Designing a nanobody against UPF0102 protein AA637_01810

The target is UPF0102 protein AA637_01810 from Cyanobacterium: MITLGELGEKIVSTWLEPQNYQILHHRWHCRWGEIDLIALDSNNSELVFIEVKTRKPQNWDQNGLEALNINKQKKIYTTAQIFLSKNPLWQNYNCRFDLILSTYIIRKNNSNQGSIKILNSNQIMYKNHIFTIKDHLKNVL

The starting nanobody, numbered sequentially along its chain: QVQLQESGGGLVQPGGSLRLSCAASGTILKYYPNGWYRQAPGKERELVASISIDGWANYAESVEGRFTISRDNVKNTLYLQMNSLKPEDTAMYYCRDRVRQSWGQGTQVTVSS

Folding the sequences together gives this model.
Amino acid sequence: MITLGELGEKIVSTWLEPQNYQILHHRWHCRWGEIDLIALDSNNSELVFIEVKTRKPQNWDQNGLEALNINKQKKIYTTAQIFLSKNPLWQNYNCRFDLILSTYIIRKNNSNQGSIKILNSNQIMYKNHIFTIKDHLKNVL
Amino acid sequence: QVQLQESGGGLVQPGGSLRLSCAASGTILKYYPNGWYRQAPGKERELVASISIDGWANYAESVEGRFTISRDNVKNTLYLQMNSLKPEDTAMYYCRDRVRQSWGQGTQVTVSS
Repeated sequence: MITLGELGEKIVSTWLEPQNYQILHHRWHCRWGEIDLIALDSNNSELVFIEVKTRKPQNWDQNGLEALNINKQKKIYTTAQIFLSKNPLWQNYNCRFDLILSTYIIRKNNSNQGSIKILNSNQIMYKNHIFTIKDHLKNVL
Repeated sequence: QVQLQESGGGLVQPGGSLRLSCAASGTILKYYPNGWYRQAPGKERELVASISIDGWANYAESVEGRFTISRDNVKNTLYLQMNSLKPEDTAMYYCRDRVRQSWGQGTQVTVSS
């Protein structure tokens, strides 16, 4: 069973691909941490390290930037440095760190059997979940 | 020099299946994200399916659940398994190394009764 976090990451990747992002890795990890998505933003040739946060609408207790606390920021930085040291192909790219925030609601009637359906520019349905991309915060670190 | 050779297209009835292949030379597919694109007459090329370096796949909404992208790193070949084909899937299909790009010749898929 896919977790809500994994589902959110899949939804975000589906939302990013039409915007000329190319997903390089999902949940790339090393001893020091994990990065939810690593992508190439082909619009400006930047390597993007992406953290995805998915919450119910009523469970947002802070603005988007507070979802990425200082300890998480340190782990993301360290993990990105390790990634670059191990992947010479990507070492010369300009890099940035993004935070993508989504919310979801659950519909009682399940009319979508196991496929991702794009509803509009920021809403995506999977099974009985409707996700809304709340914010794409670029260069947050 | 990068060369990508698509094959496996053809004429098929609605509901049928085809498997497309993309043999690559001059590049090693596993080092880059790869994708299948299609272009129907009078339309722009669109991304149909993509696969990340670590093998994680994404699909266009119109094909999700029916198409499967895969990569054989030993044969250096990208595949697209197409099931439950519909007339709207009729197009020229192209594979692409999504970073170091050139386009191949494509392979025609035609779905009609």

All structures and binding outcomes here are computed predictions, and none has been measured.

The first trial makes four substitutions in the nanobody: Y to R at position 32, S to N at 52, I to V at 53 and A to W at 57. Predicted affinity falls sharply, and the variant cannot be placed reliably on the target. Originally, Y32 rests on target L89, S52 against target I23 and L24, and I53 against target L24, H25 and W90, while the backbone of A57 hydrogen bonds to target K10. Any of these changes could be responsible. The starting design remains the incumbent, the best so far.

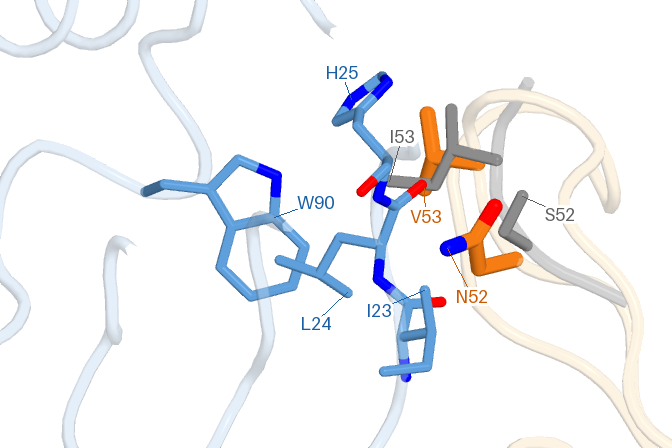
I53V and S52N, overlaid on the earlier pose near target I23, L24, H25 and W90, with old side chains gray, new ones orange and target residues blue. In every panel, a dashed line is a polar contact in that particular model; the discussion ignores those that don't recur across predictions.

Next comes D to S at position 54, in CDR2. This variant is predicted to bind far less tightly than the incumbent, with no dependable pose. D54 lies against target H25 and hydrogen bonds to the backbone of target H26. Serine is shorter and uncharged, so it probably cannot replace that carboxylate.

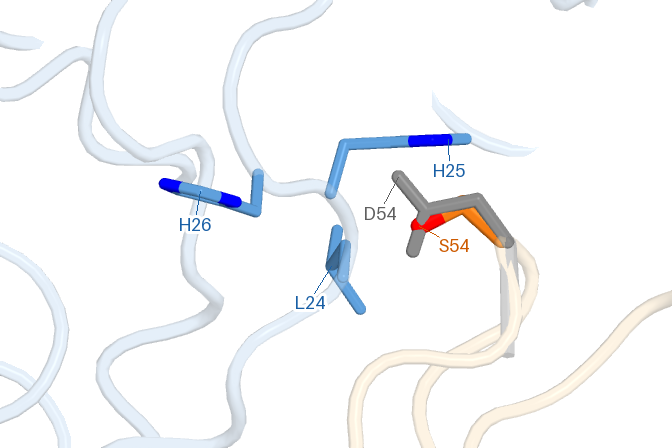
D54S, overlaid on the earlier pose near target L24, H25 and H26.

Consider S to K at position 52. It badly hurts predicted binding and leaves the pose uncertain. The small serine sits against I23 and L24 on a target strand, where a long, charged lysine likely has too little room.

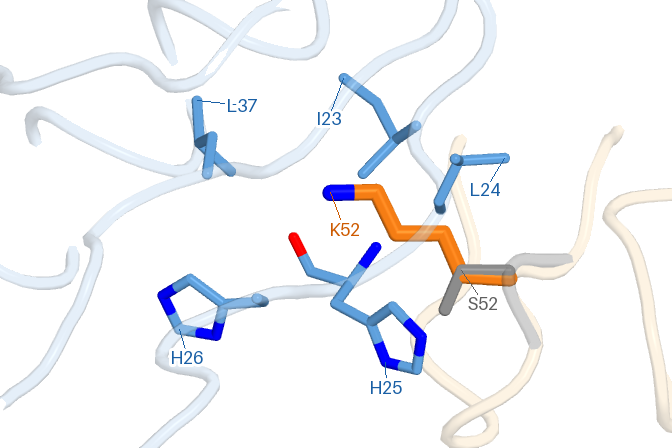
S52K, overlaid on the earlier pose near target I23, L24 and H25.

With S to Y at position 52 and N to H at 58, predicted affinity is greatly reduced, and no reliable complex emerges. Tyrosine may crowd the same strand, while histidine may disturb the hydrogen bonds from N58 to target K10 and S13.

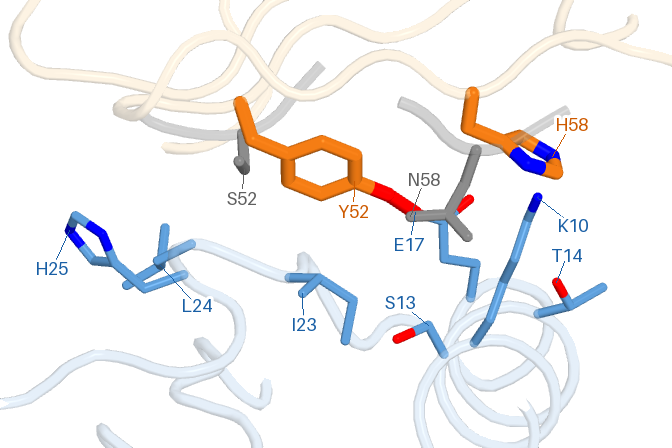
S52Y and N58H near target K10, S13, I23 and L24.

The following trial pairs Y to F at position 31 with S to K at 52. The modelled complex is much weaker than the incumbent's, and its geometry is unresolved. Y31 only grazes target L89 and W90. Since the lysine did comparable damage alone, we learn little about the phenylalanine.

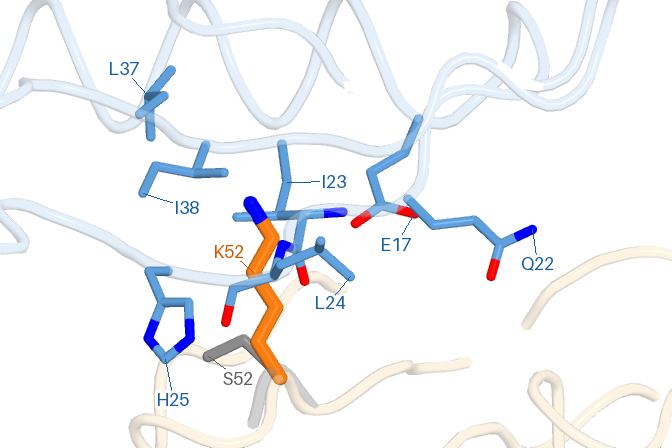
S52K, overlaid on the earlier pose near target I23, L24 and H25.

Now take P to N at position 33, I to S at 53, W to I at 56 and R to L at 98. Together they severely harm predicted binding, leaving no trustworthy pose. P33 and I53 both touch target L24, and the broad ring of W56 spans target K10, S13, I23, H26 and L37. R98 forms a salt bridge with target E17, which leucine cannot do. The likely costs include both nonpolar contact and a charge pair.

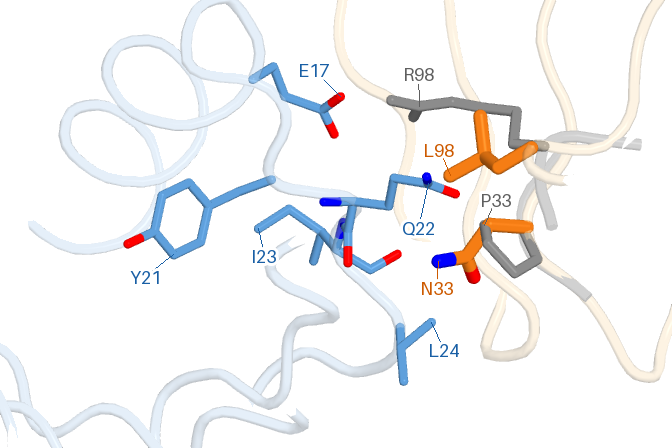
R98L and P33N, overlaid on the earlier pose near target E17, Q22 and L24.

After S to D at position 50 and I to F at 53, computed affinity drops steeply and the pose is unclear. S50 hydrogen bonds to target E17, so aspartate would bring like charges together. Phenylalanine may also be too bulky for the space isoleucine fills.

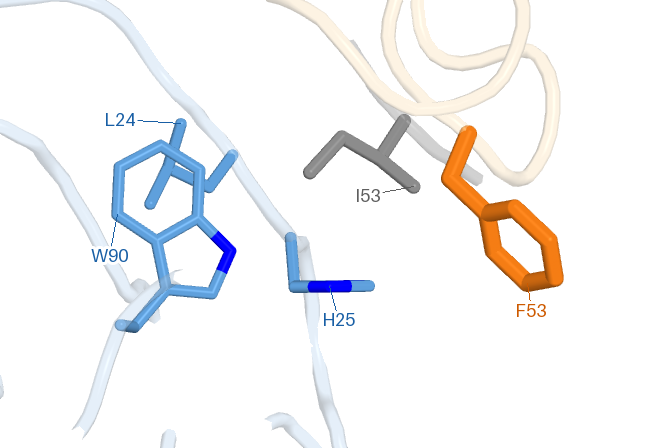
I53F, overlaid on the earlier pose near target L24, H25 and W90.

Another variant carries Y to H at position 31, D to A at 54, A to Q at 57 and R to P at 98. It is expected to bind far more weakly than the incumbent and cannot be positioned with confidence. Alanine removes the carboxylate beside target H25 and H26, and proline removes the charge facing target E17. Either could matter, though neither is isolated.

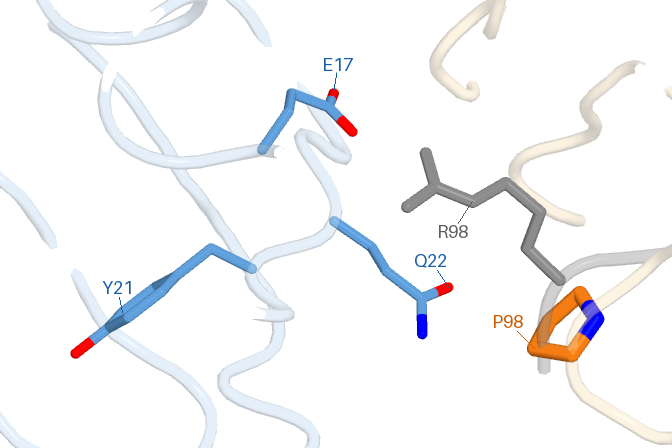
R98P, overlaid on the earlier pose near target E17, Y21 and Q22.

Let's look at Q to G at position 101, in CDR3. It greatly helps predicted binding, and this variant becomes the incumbent. Neither residue makes steady contact with the target. Elsewhere, the nanobody's Y31 settles onto target L89 and Y32 onto target W90, while R98 loses its backbone hydrogen bond to target Q22. Glycine's flexibility may let the loops seat differently, but that is an inference.

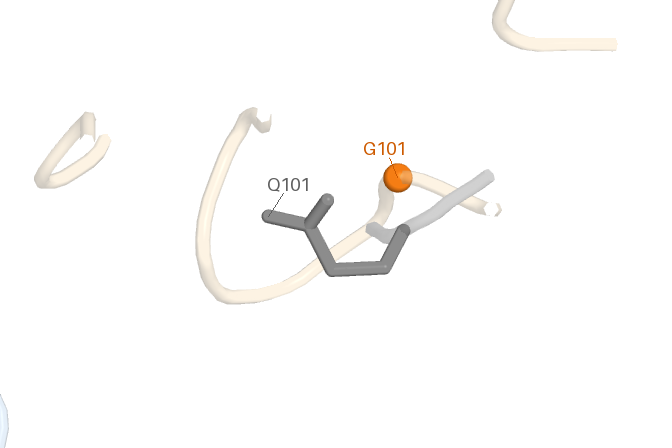
Q101G, with no target residue close enough to draw.

On that background come P to K at position 33, S to A at 50, N to Q at 58 and R to F at 98. Predicted affinity is much lower, with no convincing pose. P33 had touched target Q22 and L24, and N58 had hydrogen bonded to target S13. Alanine and phenylalanine remove the hydroxyl and the positive charge that engage target E17, plausibly leaving it poorly paired.

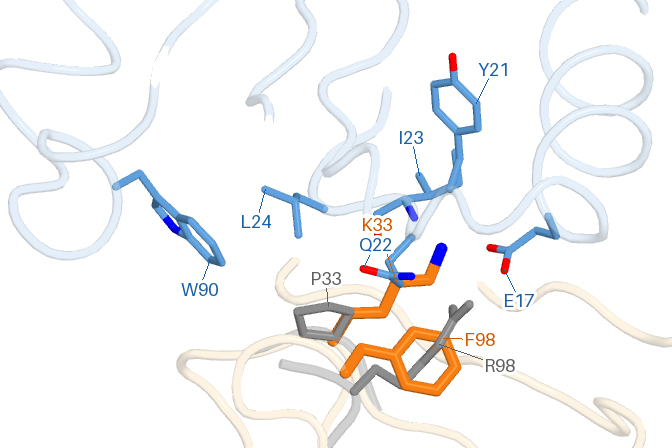
P33K and R98F, overlaid on the earlier pose near target E17, Q22 and L24.

Next are Y to D at position 31 and R to K at 98. The variant is predicted to bind more tightly than the incumbent and replaces it. D31 still touches target L89. K98 keeps the salt bridge to target E17 and adds a hydrogen bond to target Q22, while the nanobody's N58 now also hydrogen bonds to E17. The richer polar network could explain the gain, though neither substitution can take sole credit.

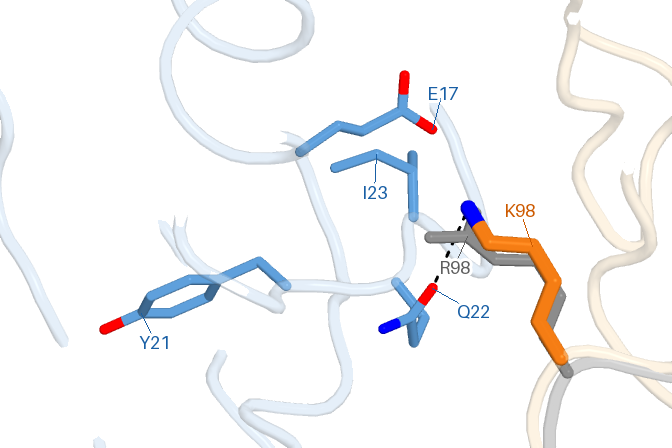
R98K near target E17, Y21, Q22 and I23.

Consider I to D at position 28, L to I at 29, N to M at 34 and G to D at 55. The set helps predicted binding, and all four enter the incumbent. None of these positions steadily touches the target before or after. The nanobody's V99 gains contact with target W90, which suggests an indirect effect on loop shape, but the contacts do not reveal which substitution matters.

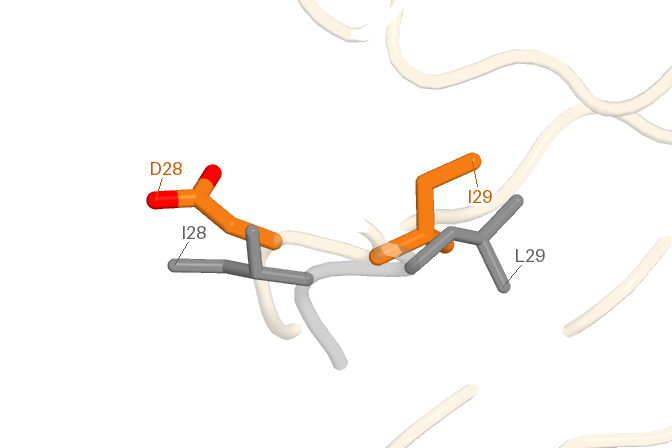
I28D and L29I, with no target residue close enough to draw.

With Y to D at position 32, in CDR1, predicted affinity is reduced. The tyrosine ring lay against target W90, whereas aspartate makes no lasting contact. The nanobody's I53 loses touch with W90 too, suggesting that the ring helps hold a small hydrophobic cluster together.

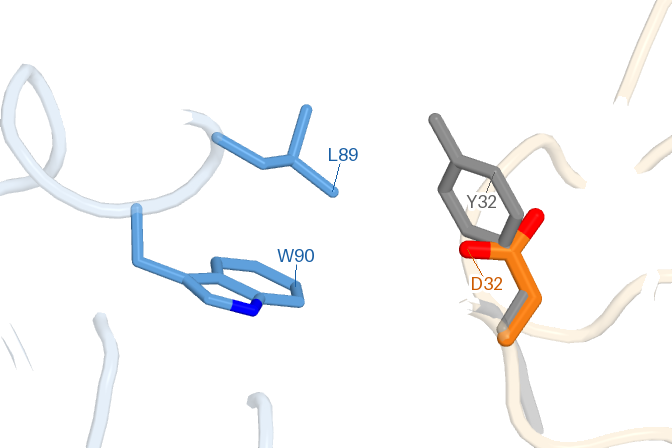
Y32D near target L89 and W90.

The next variant has P to Y at position 33, S to I at 50, A to G at 57 and V to G at 99. Its complex is modelled as far weaker than the incumbent's, with no settled pose. Isoleucine cannot replace serine's hydrogen bond to target E17, and glycine lacks the side chain that V99 lays against target L40 and W90. Tyrosine might also crowd target L24.

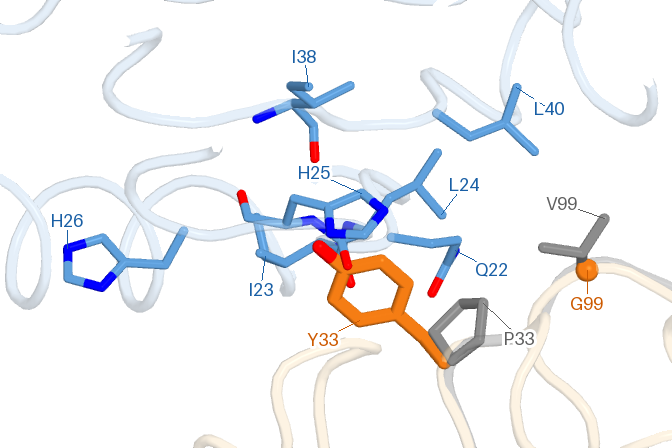
P33Y and V99G, overlaid on the earlier pose near target Q22, L24 and L40.

Now take I to L at position 53 with D to S at 54. The pair strongly hurts predicted binding, and the pose is again doubtful. I53 joins target L24 through a backbone hydrogen bond, which leucine could in principle keep. Serine at 54 was very costly alone in an earlier design, so it may account for this result too.

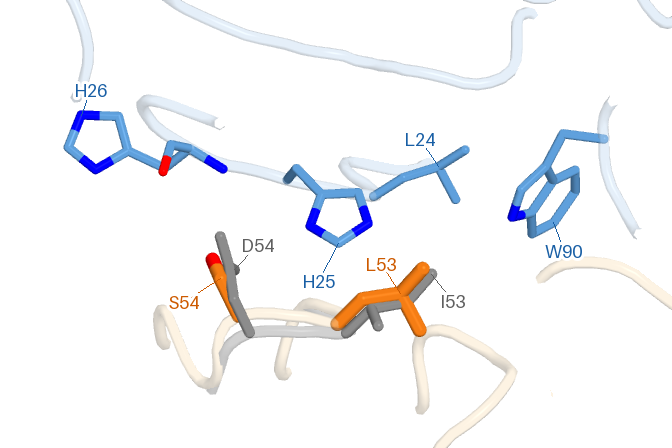
I53L and D54S, overlaid on the earlier pose near target L24, H25, H26 and W90.

After D to P at position 31 and Y to K at 32, computed affinity falls heavily, without a credible pose. The original residues meet target L89 and W90, respectively. Lysine gives up the aromatic ring, and proline may distort CDR1.

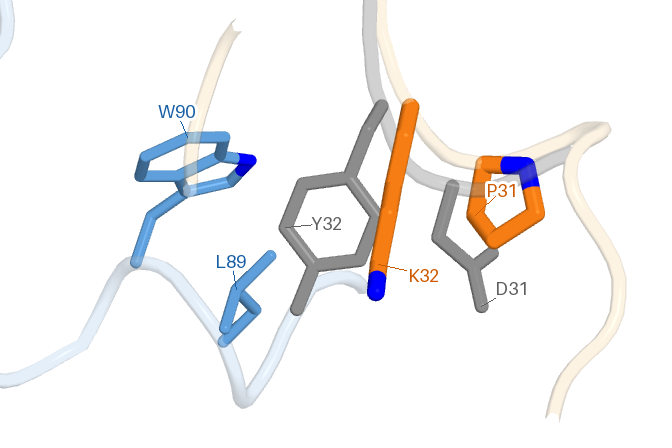
Y32K and D31P near target L89 and W90.

With Y to N at position 32, the variant is predicted to bind far less tightly than the incumbent. Asparagine has no steady hold on the target, I53 again loses target W90, and S52 loses target I23. Because a neutral residue also fares poorly, the missing ring explains the losses at this position better than aspartate's charge does.

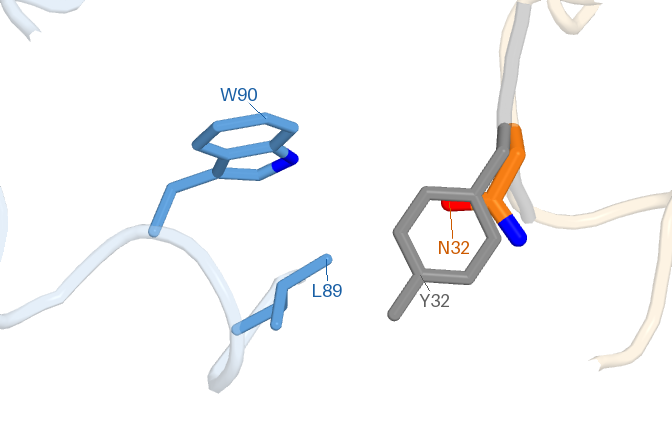
Y32N near target L89 and W90.

Consider A to Y at position 57. It hurts predicted binding, so the incumbent stays. The backbone hydrogen bond to target K10 survives and the ring adds no contact. The contacts do not explain the decline.

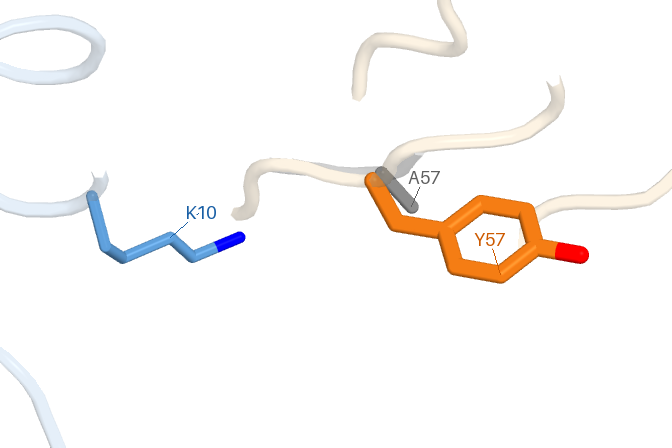
A57Y near target K10.

The best design overall carries Q101G, Y31D, R98K, I28D, L29I, N34M and G55D. It has a confidently modelled interface and is predicted to bind far better than the start.

Its sequence is: QVQLQESGGGLVQPGGSLRLSCAASGTDIKDYPMGWYRQAPGKERELVASISIDDWANYAESVEGRFTISRDNVKNTLYLQMNSLKPEDTAMYYCRDKVRGSWGQGTQVTVSS

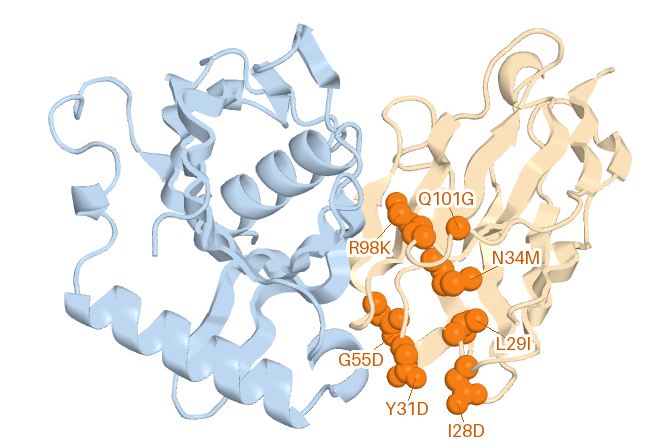
The final complex, with the target pale blue, the nanobody pale orange and the side chains that differ from the start as orange spheres.

For this target, the predictions favor keeping the CDR2 core: a small serine at 52, isoleucine at 53 against target L24, aspartate at 54 beside target H25 and H26, tryptophan at 56 for broad contact, and alanine over tyrosine at 57. Around target E17, they favor the hydrogen bonding of S50 and N58 and a positive residue at 98, lysine in the best design. Target W90 appears to suit an aromatic ring at 32, supported by I53 and V99, while P33 covers target L24. Positions 33, 50, 53, 56, 58, 98 and 99 were only changed in combination, so their individual requirements are less certain.

The predictions argue against bulk at 52, serine at 54, small polar residues at 32 and, more tentatively, removing the partners of target E17. They also favor glycine at 101, a reminder that a residue can matter without touching the target.